The target is a glutaredoxin domain-containing protein from land plants (Embryophyta).

Target sequence: MEDSLGEEQRMAQAMQEIEKLVQENAVVVFSQSRCCMCHVVKRLFCNLGVGPTVHELDERKEGVDMEKALLRLNNTVVLPTVFVGGKLVGGVDAVMAAHVSGNLVPRLKEAGALWL

Starting nanobody, numbered sequentially along its chain: ELQLVESGGGLVQAGGSLTVSCAASGFTFRITQQGWSRQAPGKERELVAMIDRDGQIFYADTVEGRFTISRDNAKNTLYLQMNSLKPEDTAMYYCVAQVRNSSGRRSKGYNYWGQGTQVTVSG

Modelled complex:
């Protein structure tokens, strides 16, 4: 009982922290410091004239709970996980698919992210 | 309002070095990201380097290893040290900053641009 109540409270706090963080910048990336795929995402955004804000979950006290919260939001969480304008895009494959289909740049413009 | 003023541009020989500066005034405490963009004649603007509030730095592939971005928060001044300059680095260099509303509203940035400083690399 106590572990179940404590777990739900930690999950709610993690959801609230994620929502706060994704609203602070136009492009927000949740990752881990050892993840090389984060570099791919950063390069894409920089080439588009955007600097993403990266939060390394392994460097945060709440990082494990936040990762679990991201899983609930998306059913399958692949790090890095990318948000644009406070809305989930997904992992590297989802970001690349949005770019190739021509859907990424309009979302970046709507979020006010582009410097070009 | 936030104002950005670049300086330090000029003519330099290939292989030389130059530092450009960007002085910021106004709502500097609201800056979340800042950096340098450049535009050569007849070409699209491109991001050169950026630094965020936490000090995370990113460079375009074309300048990595040759350019260094730095920031003096006490002076509200952003720098770009450019070494091993090439003729293809010739461009107008713009200081760019993004300001975001932290009041819990929709996540939207407002982009501010300086007027630019010309860097010309001959030889």

Every structure and binding outcome here is a computed prediction, and none comes from an experiment.

## Met50 to Asp

Should we avoid mutating the binder's methionine 50 to aspartate? Yes, predicted binding falls far below that of the reference, our best design so far, which for now is the starting nanobody. Met50, in CDR2, rests against the target's Gly51 and Trp115. With aspartate, the binder cannot be placed reliably. A likely reason is that burying a charge here costs it water and offers no opposite charge in return.

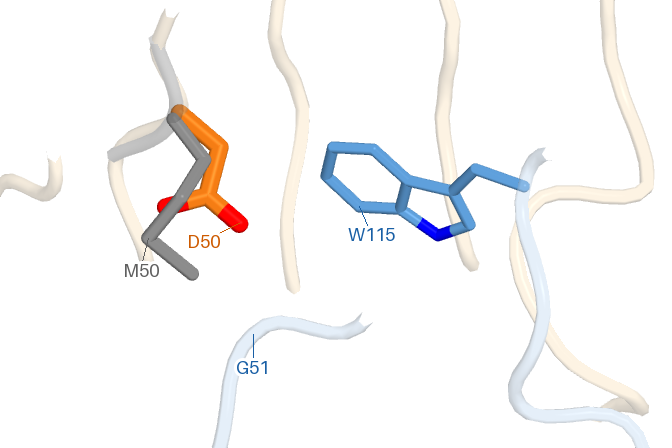
Methionine 50 to aspartate is laid onto the reference pose, with the old side chain gray, the new one orange, and target residues Gly51 and Trp115 blue. Only one of the repeated predictions is pictured each time, with dashes for its possible hydrogen bonds; the discussion ignores those that don't recur across predictions.

## Gly109 to Ile

Is the glycine 109 to isoleucine variant better than the reference, worse, or the same? Worse, by prediction. Gly109, in CDR3, makes a backbone-to-backbone hydrogen bond with the target's Ala111. Isoleucine packs against target Ala26, while binder Arg100 loses touch with target Asn25 and Ala26 and replaces binder Ser107 in bonding to target Gln23. The branched side chain may be unsettling the loop.

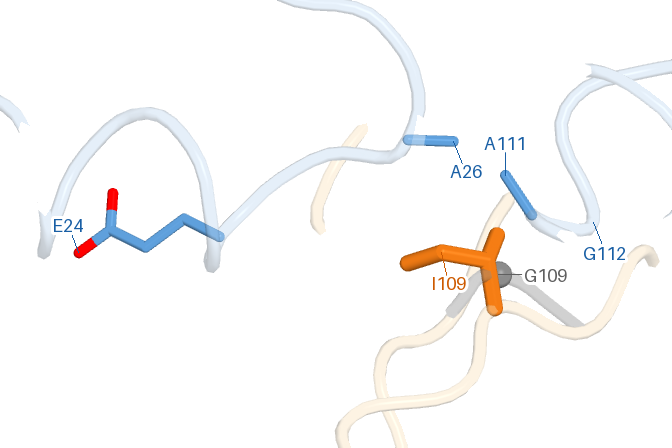
Glycine 109 to isoleucine is shown with target Glu24, Ala26, Ala111 and Gly112.

## Asn111 to Tyr

If we want tighter binding, is the asparagine 111 to tyrosine variant worth making? No, it is expected to bind more weakly than the reference. Asn111, in CDR3, hydrogen-bonds to the backbone of target Leu114. Tyrosine yields no dependable complex, perhaps because its ring holds the polar group too far out to replace the short amide.

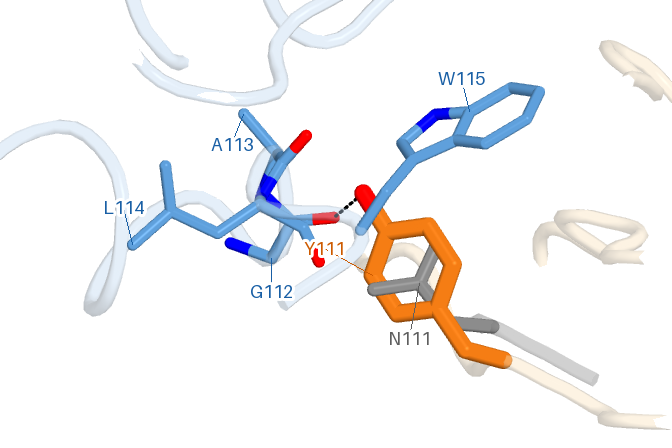
Asparagine 111 to tyrosine is shown with target residues Gly112 through Trp115.

## Gln98 to Tyr

Should we steer clear of glutamine 98 to tyrosine? Yes, modelled binding drops. In the reference, this CDR3 glutamine hydrogen-bonds to the backbone of target Gly112. The variant's placement is uncertain, so we can only infer that a rigid ring fits poorly where a flexible amide reaches its partner.

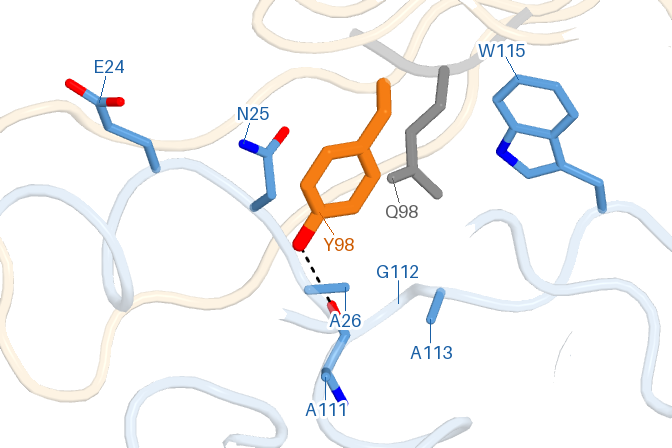
Glutamine 98 to tyrosine appears among target residues including Ala26, Gly112 and Trp115.

## Lys108 to His

Does lysine 108 to histidine leave binding better, worse, or unchanged? The prediction is worse. Either residue at this CDR3 position hydrogen-bonds to the backbone of target Glu110, and histidine also packs against that glutamate. However, binder Asp54 now lies near target Glu24, a like charge. That repulsion, or the loss of lysine's positive charge near an acidic residue, may outweigh the added packing.

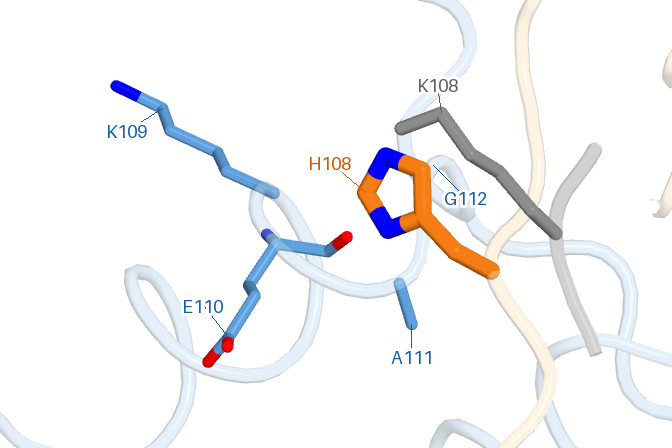
Lysine 108 to histidine is shown with target residues Lys109 through Gly112.

## Gln33 to Asp

Would you synthesize the glutamine 33 to aspartate variant for a tighter grip? No, its predicted binding is far weaker than the reference's. Gln33, in CDR1, hydrogen-bonds to the backbone of target Gly51 and leans on target Trp115. With aspartate, no convincing bound arrangement emerges. Being shorter, charged and unable to donate a hydrogen bond, this side chain probably serves neither role.

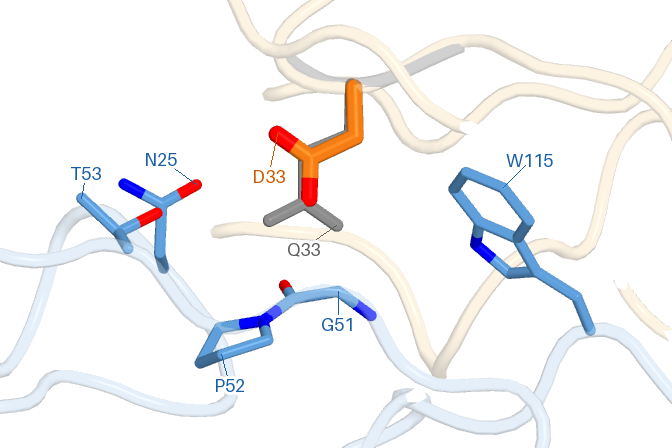
Glutamine 33 to aspartate is laid onto the reference pose beside target Asn25, Gly51 and Trp115.

## Asn111 to Gln

Is asparagine 111 to glutamine a mutation to avoid? Yes, computed binding declines. Glutamine keeps the bond to the target's Leu114 backbone, adds one to its Ala113 backbone and touches its Trp115. Elsewhere, binder Gln56 loses its bond to target Val54, and binder Arg100 leaves target Ala26. One extra methylene may shift the binder enough to cancel the local gains.

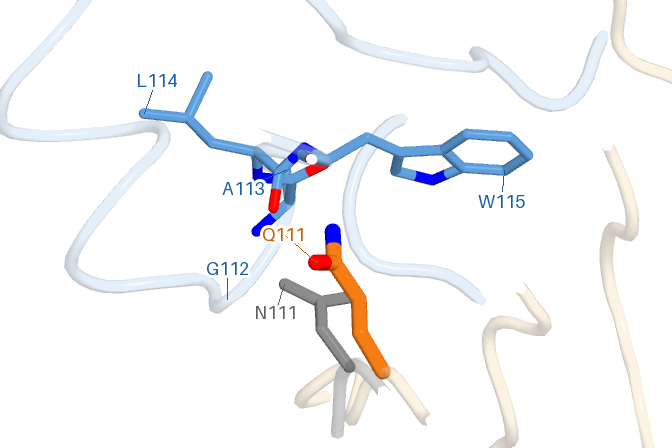
Asparagine 111 to glutamine is drawn beside target Ala113, Leu114 and Trp115.

## Gln98 to Val

How does glutamine 98 to valine compare with the reference? It is predicted to bind less well. Valine's short, nonpolar side chain cannot reproduce the hydrogen bond to the target's Gly112 backbone, and the binding geometry becomes uncertain. Since a small replacement and a large one both fall short, bulk alone is unlikely to be the trouble.

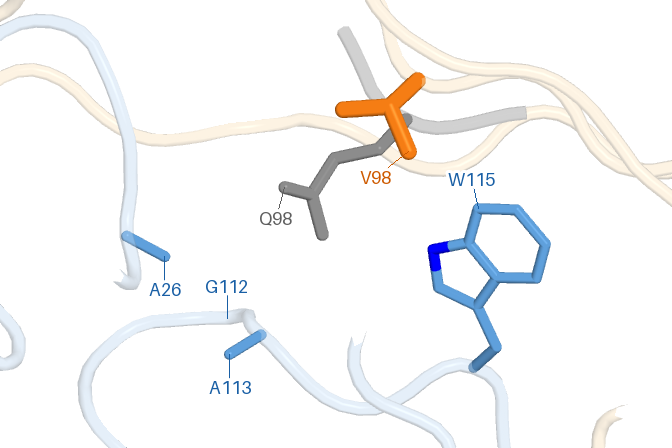
Glutamine 98 to valine is shown with target Ala26, Gly112, Ala113 and Trp115.

## Gln33 to Leu

Is the glutamine 33 to leucine variant worth making for higher affinity? No, expected binding falls sharply, and the complex cannot be modelled with confidence. Leucine could in principle pack against target Trp115, but its side chain cannot bond to the target's Gly51 backbone. Taken with aspartate, this suggests that the position needs a neutral hydrogen-bond donor.

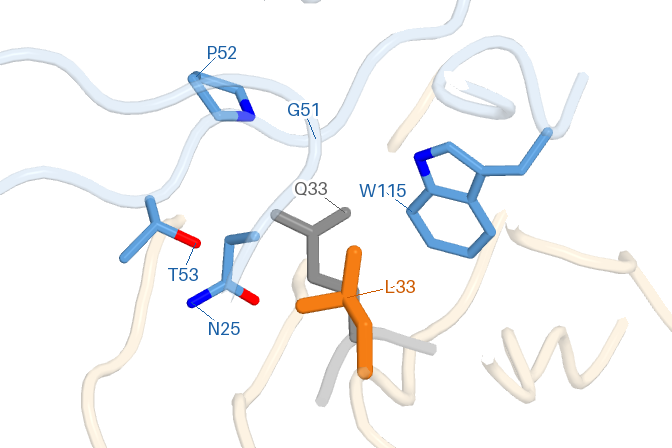
Glutamine 33 to leucine is shown with target Asn25, Gly51 and Trp115.

## Asn111 to Trp

Should asparagine 111 to tryptophan be avoided? Yes, predicted binding is much weaker than the reference's. The largest side chain replaces the small amide that bonds to target Leu114, and no trustworthy pose results. All three replacements here are larger than asparagine, and the largest fares worst, which points to limited room.

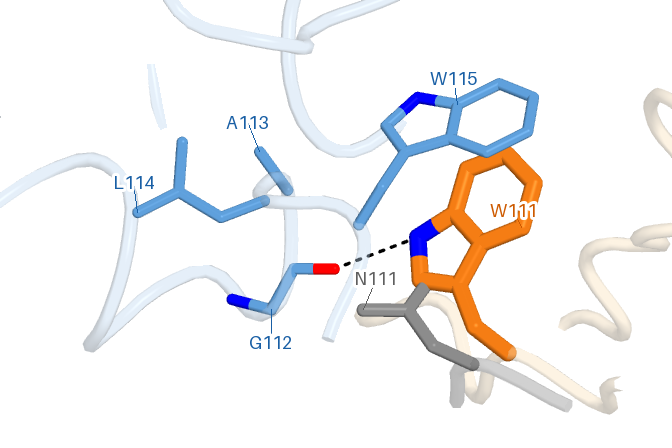
Asparagine 111 to tryptophan appears beside target residues Gly112 through Trp115.

## Arg100 to Trp

Is arginine 100 to tryptophan better, worse, or the same for binding? Worse, in the computed comparison. Arg100, in CDR3, lies along the target's Glu24, Asn25 and Ala26. The variant's contacts cannot be assigned reliably, but a flexible, positive side chain plausibly suits the neighborhood of that glutamate better than a rigid, neutral ring.

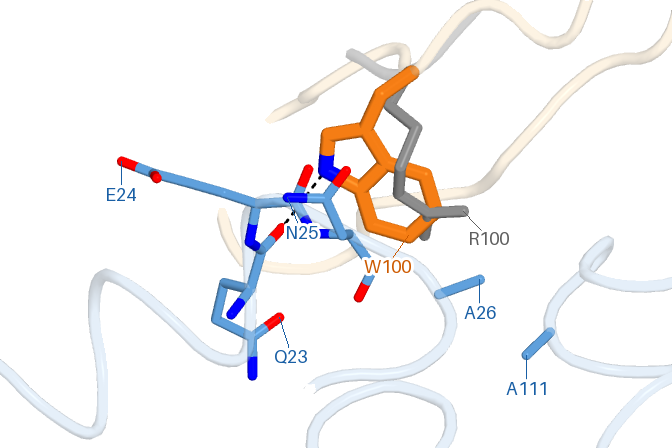
Arginine 100 to tryptophan is shown with target Gln23 through Ala26 and Ala111.

## Gly109 to Val

Does the glycine 109 to valine variant merit synthesis as a tighter binder? No, it is predicted to trail the reference. Where glycine bonds to the backbone of target Ala111, valine leaves the pose unresolved. Like isoleucine, it branches at the beta carbon, right beside the main chain, which may restrict the shape this loop needs.

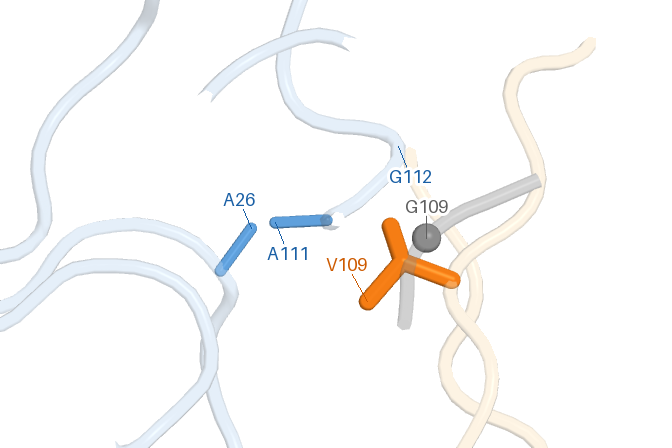
Glycine 109 to valine is drawn with target Ala26, Ala111 and Gly112.

## Gln34 to Gly

Should we stay away from glutamine 34 to glycine? Yes, modelled binding drops steeply, with no well-defined complex. Gln34, in CDR1, only grazes target Trp115, so its contacts do not explain the size of the loss. It may support the nanobody's own structure beside Gln33, which a flexible glycine could loosen.

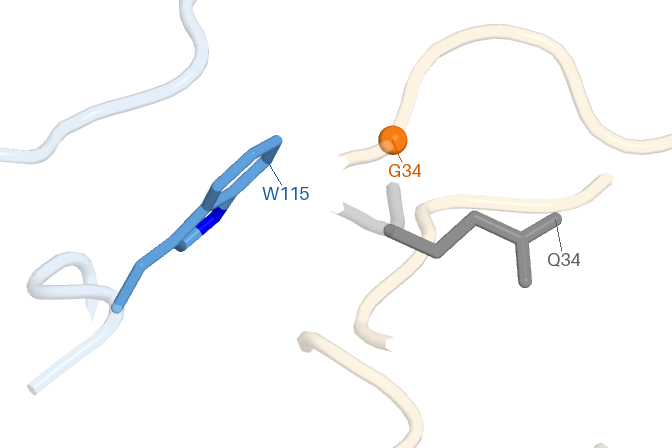
Glutamine 34 to glycine is shown with target Trp115.

## Gly109 to Phe

Is glycine 109 to phenylalanine better than the reference, worse, or the same? Better, by prediction, and this variant becomes the reference. Glycine offers only its backbone bond to target Ala111, whereas phenylalanine spreads across target Glu24, Asn25 and Ala26. Binder Arg100 gives up the latter two and bonds to the target's Gln23 backbone, and binder Gln33 gains a hydrogen bond to target Trp115. Unbranched at the beta carbon, phenylalanine may cover this patch without constraining the loop as isoleucine and valine seem to.

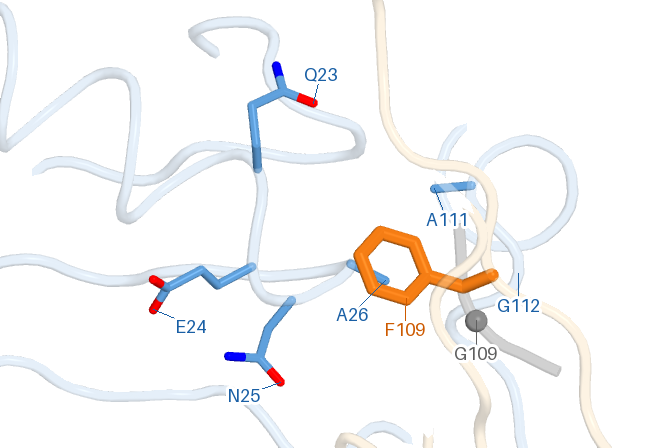
Glycine 109 to phenylalanine is shown with target Gln23 through Ala26, Ala111 and Gly112.

## Gln56 to Ile

With Phe109 in place, is glutamine 56 to isoleucine worth making? Yes, predicted binding improves, and the reference now carries both mutations. This CDR2 position trades a hydrogen bond to the target's Val54 backbone for packing against its Thr53, which also gains a hydrogen bond from binder Asp52. There are costs: binder Arg100 leaves target Glu24, binder Asp54 approaches that like charge, and binder Ser107 loses its bond to target Gln23. The fit around the threonine apparently matters more.

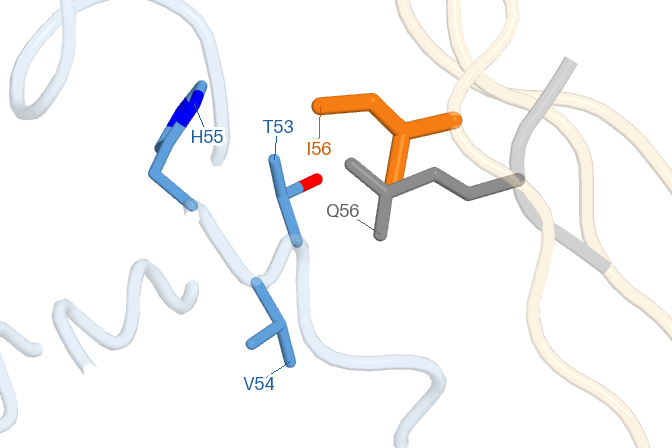
Glutamine 56 to isoleucine is drawn beside target Thr53, Val54 and His55.

## Gln98 to His

Should glutamine 98 to histidine be avoided? Yes, computed binding falls far below the new reference. Histidine packs against target Ala113 and Trp115 and hydrogen-bonds to the latter, but gives up the bond to the target's Gly112 backbone. Binder Asp52, Phe109 and Asn111 also lose hydrogen bonds to target Thr53, Ala111 and Gly112, respectively. As tyrosine and valine also lose ground, glutamine seems to hold a wider network in register.

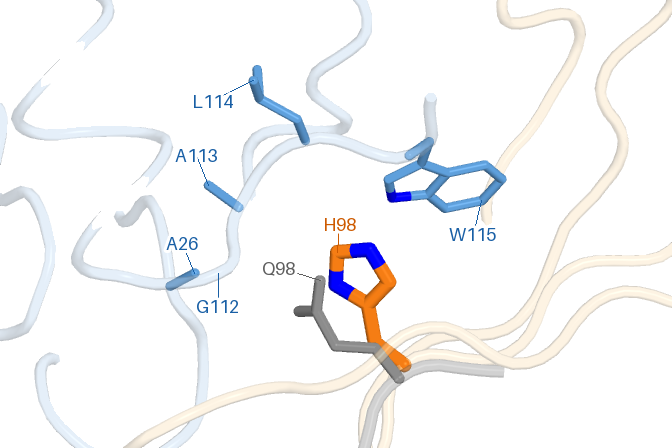
Glutamine 98 to histidine is shown with target Ala26 and Gly112 through Trp115.

## Ser107 to Gly

Does serine 107 to glycine make binding better, worse, or no different? Better, according to the prediction, so the mutation is kept. In the reference, this CDR3 serine only brushes target Gln23, and glycine lightly touches target Gln23, Gly85 and Ala111. Elsewhere, binder Ser37 gains a hydrogen bond to the backbone of target Trp115. Binder Asn111 switches a bond from target Leu114 to that tryptophan, while binder Gln33 loses its own bond to it. Glycine's flexibility may let the interface settle more favorably.

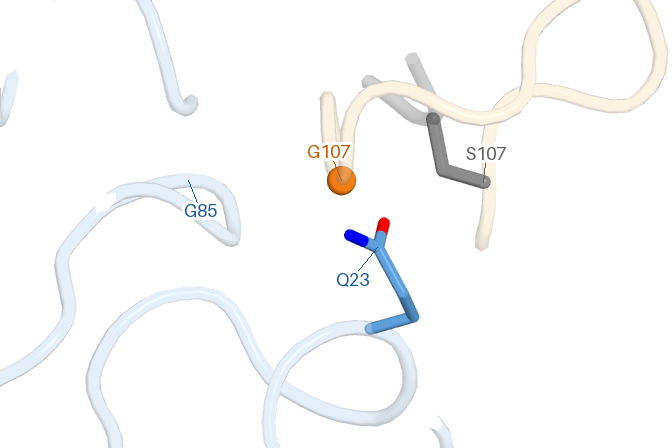
Serine 107 to glycine is shown with target Gln23 and Gly85.

## What the predictions favor

The best design combines glycine 109 to phenylalanine, glutamine 56 to isoleucine and serine 107 to glycine. It has a confidently modelled interface and is predicted to bind far better than the starting nanobody.

Final sequence: ELQLVESGGGLVQAGGSLTVSCAASGFTFRITQQGWSRQAPGKERELVAMIDRDGIIFYADTVEGRFTISRDNAKNTLYLQMNSLKPEDTAMYYCVAQVRNSSGRRGKFYNYWGQGTQVTVSG

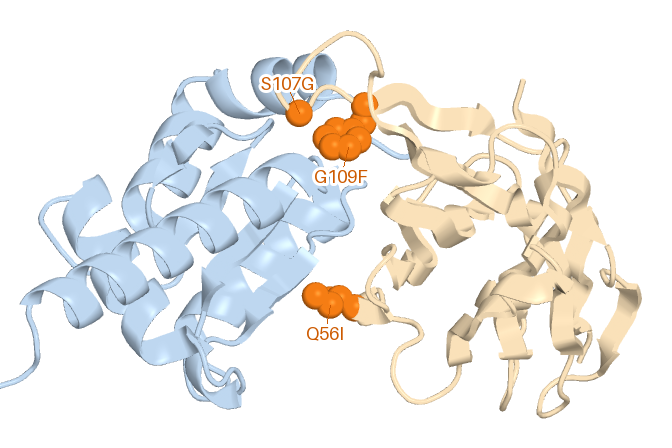
The final complex shows the target in pale blue and the binder in pale orange, with side chains that differ from the start as orange spheres.

So what does this target want from a binder? The predictions favor a largely nonpolar cradle for its Trp115, supplied by binder Leu47, Met50, Val96 and Trp113. Further support comes from binder Phe58 against target Lys42 and Cys46, and from a salt bridge between binder Asp61 and target Arg43. Of these binder positions, only Met50 is tested by mutation.

Around that core, the predictions favor neutral amides of the proper length to reach the target's backbone: the binder's Gln33, Gln98 and Asn111. They also favor keeping its Gln34, Arg100 and Lys108. The predicted gains come from an aromatic ring at binder position 109 over target Glu24 through Ala26, a hydrophobic side chain at 56 against target Thr53, and glycine at 107.

On the binder, they disfavor aspartate at 33 or 50, beta branching at 109, extra bulk at 111, and giving up the glutamines at 33 and 98, even when a replacement makes new contacts of its own.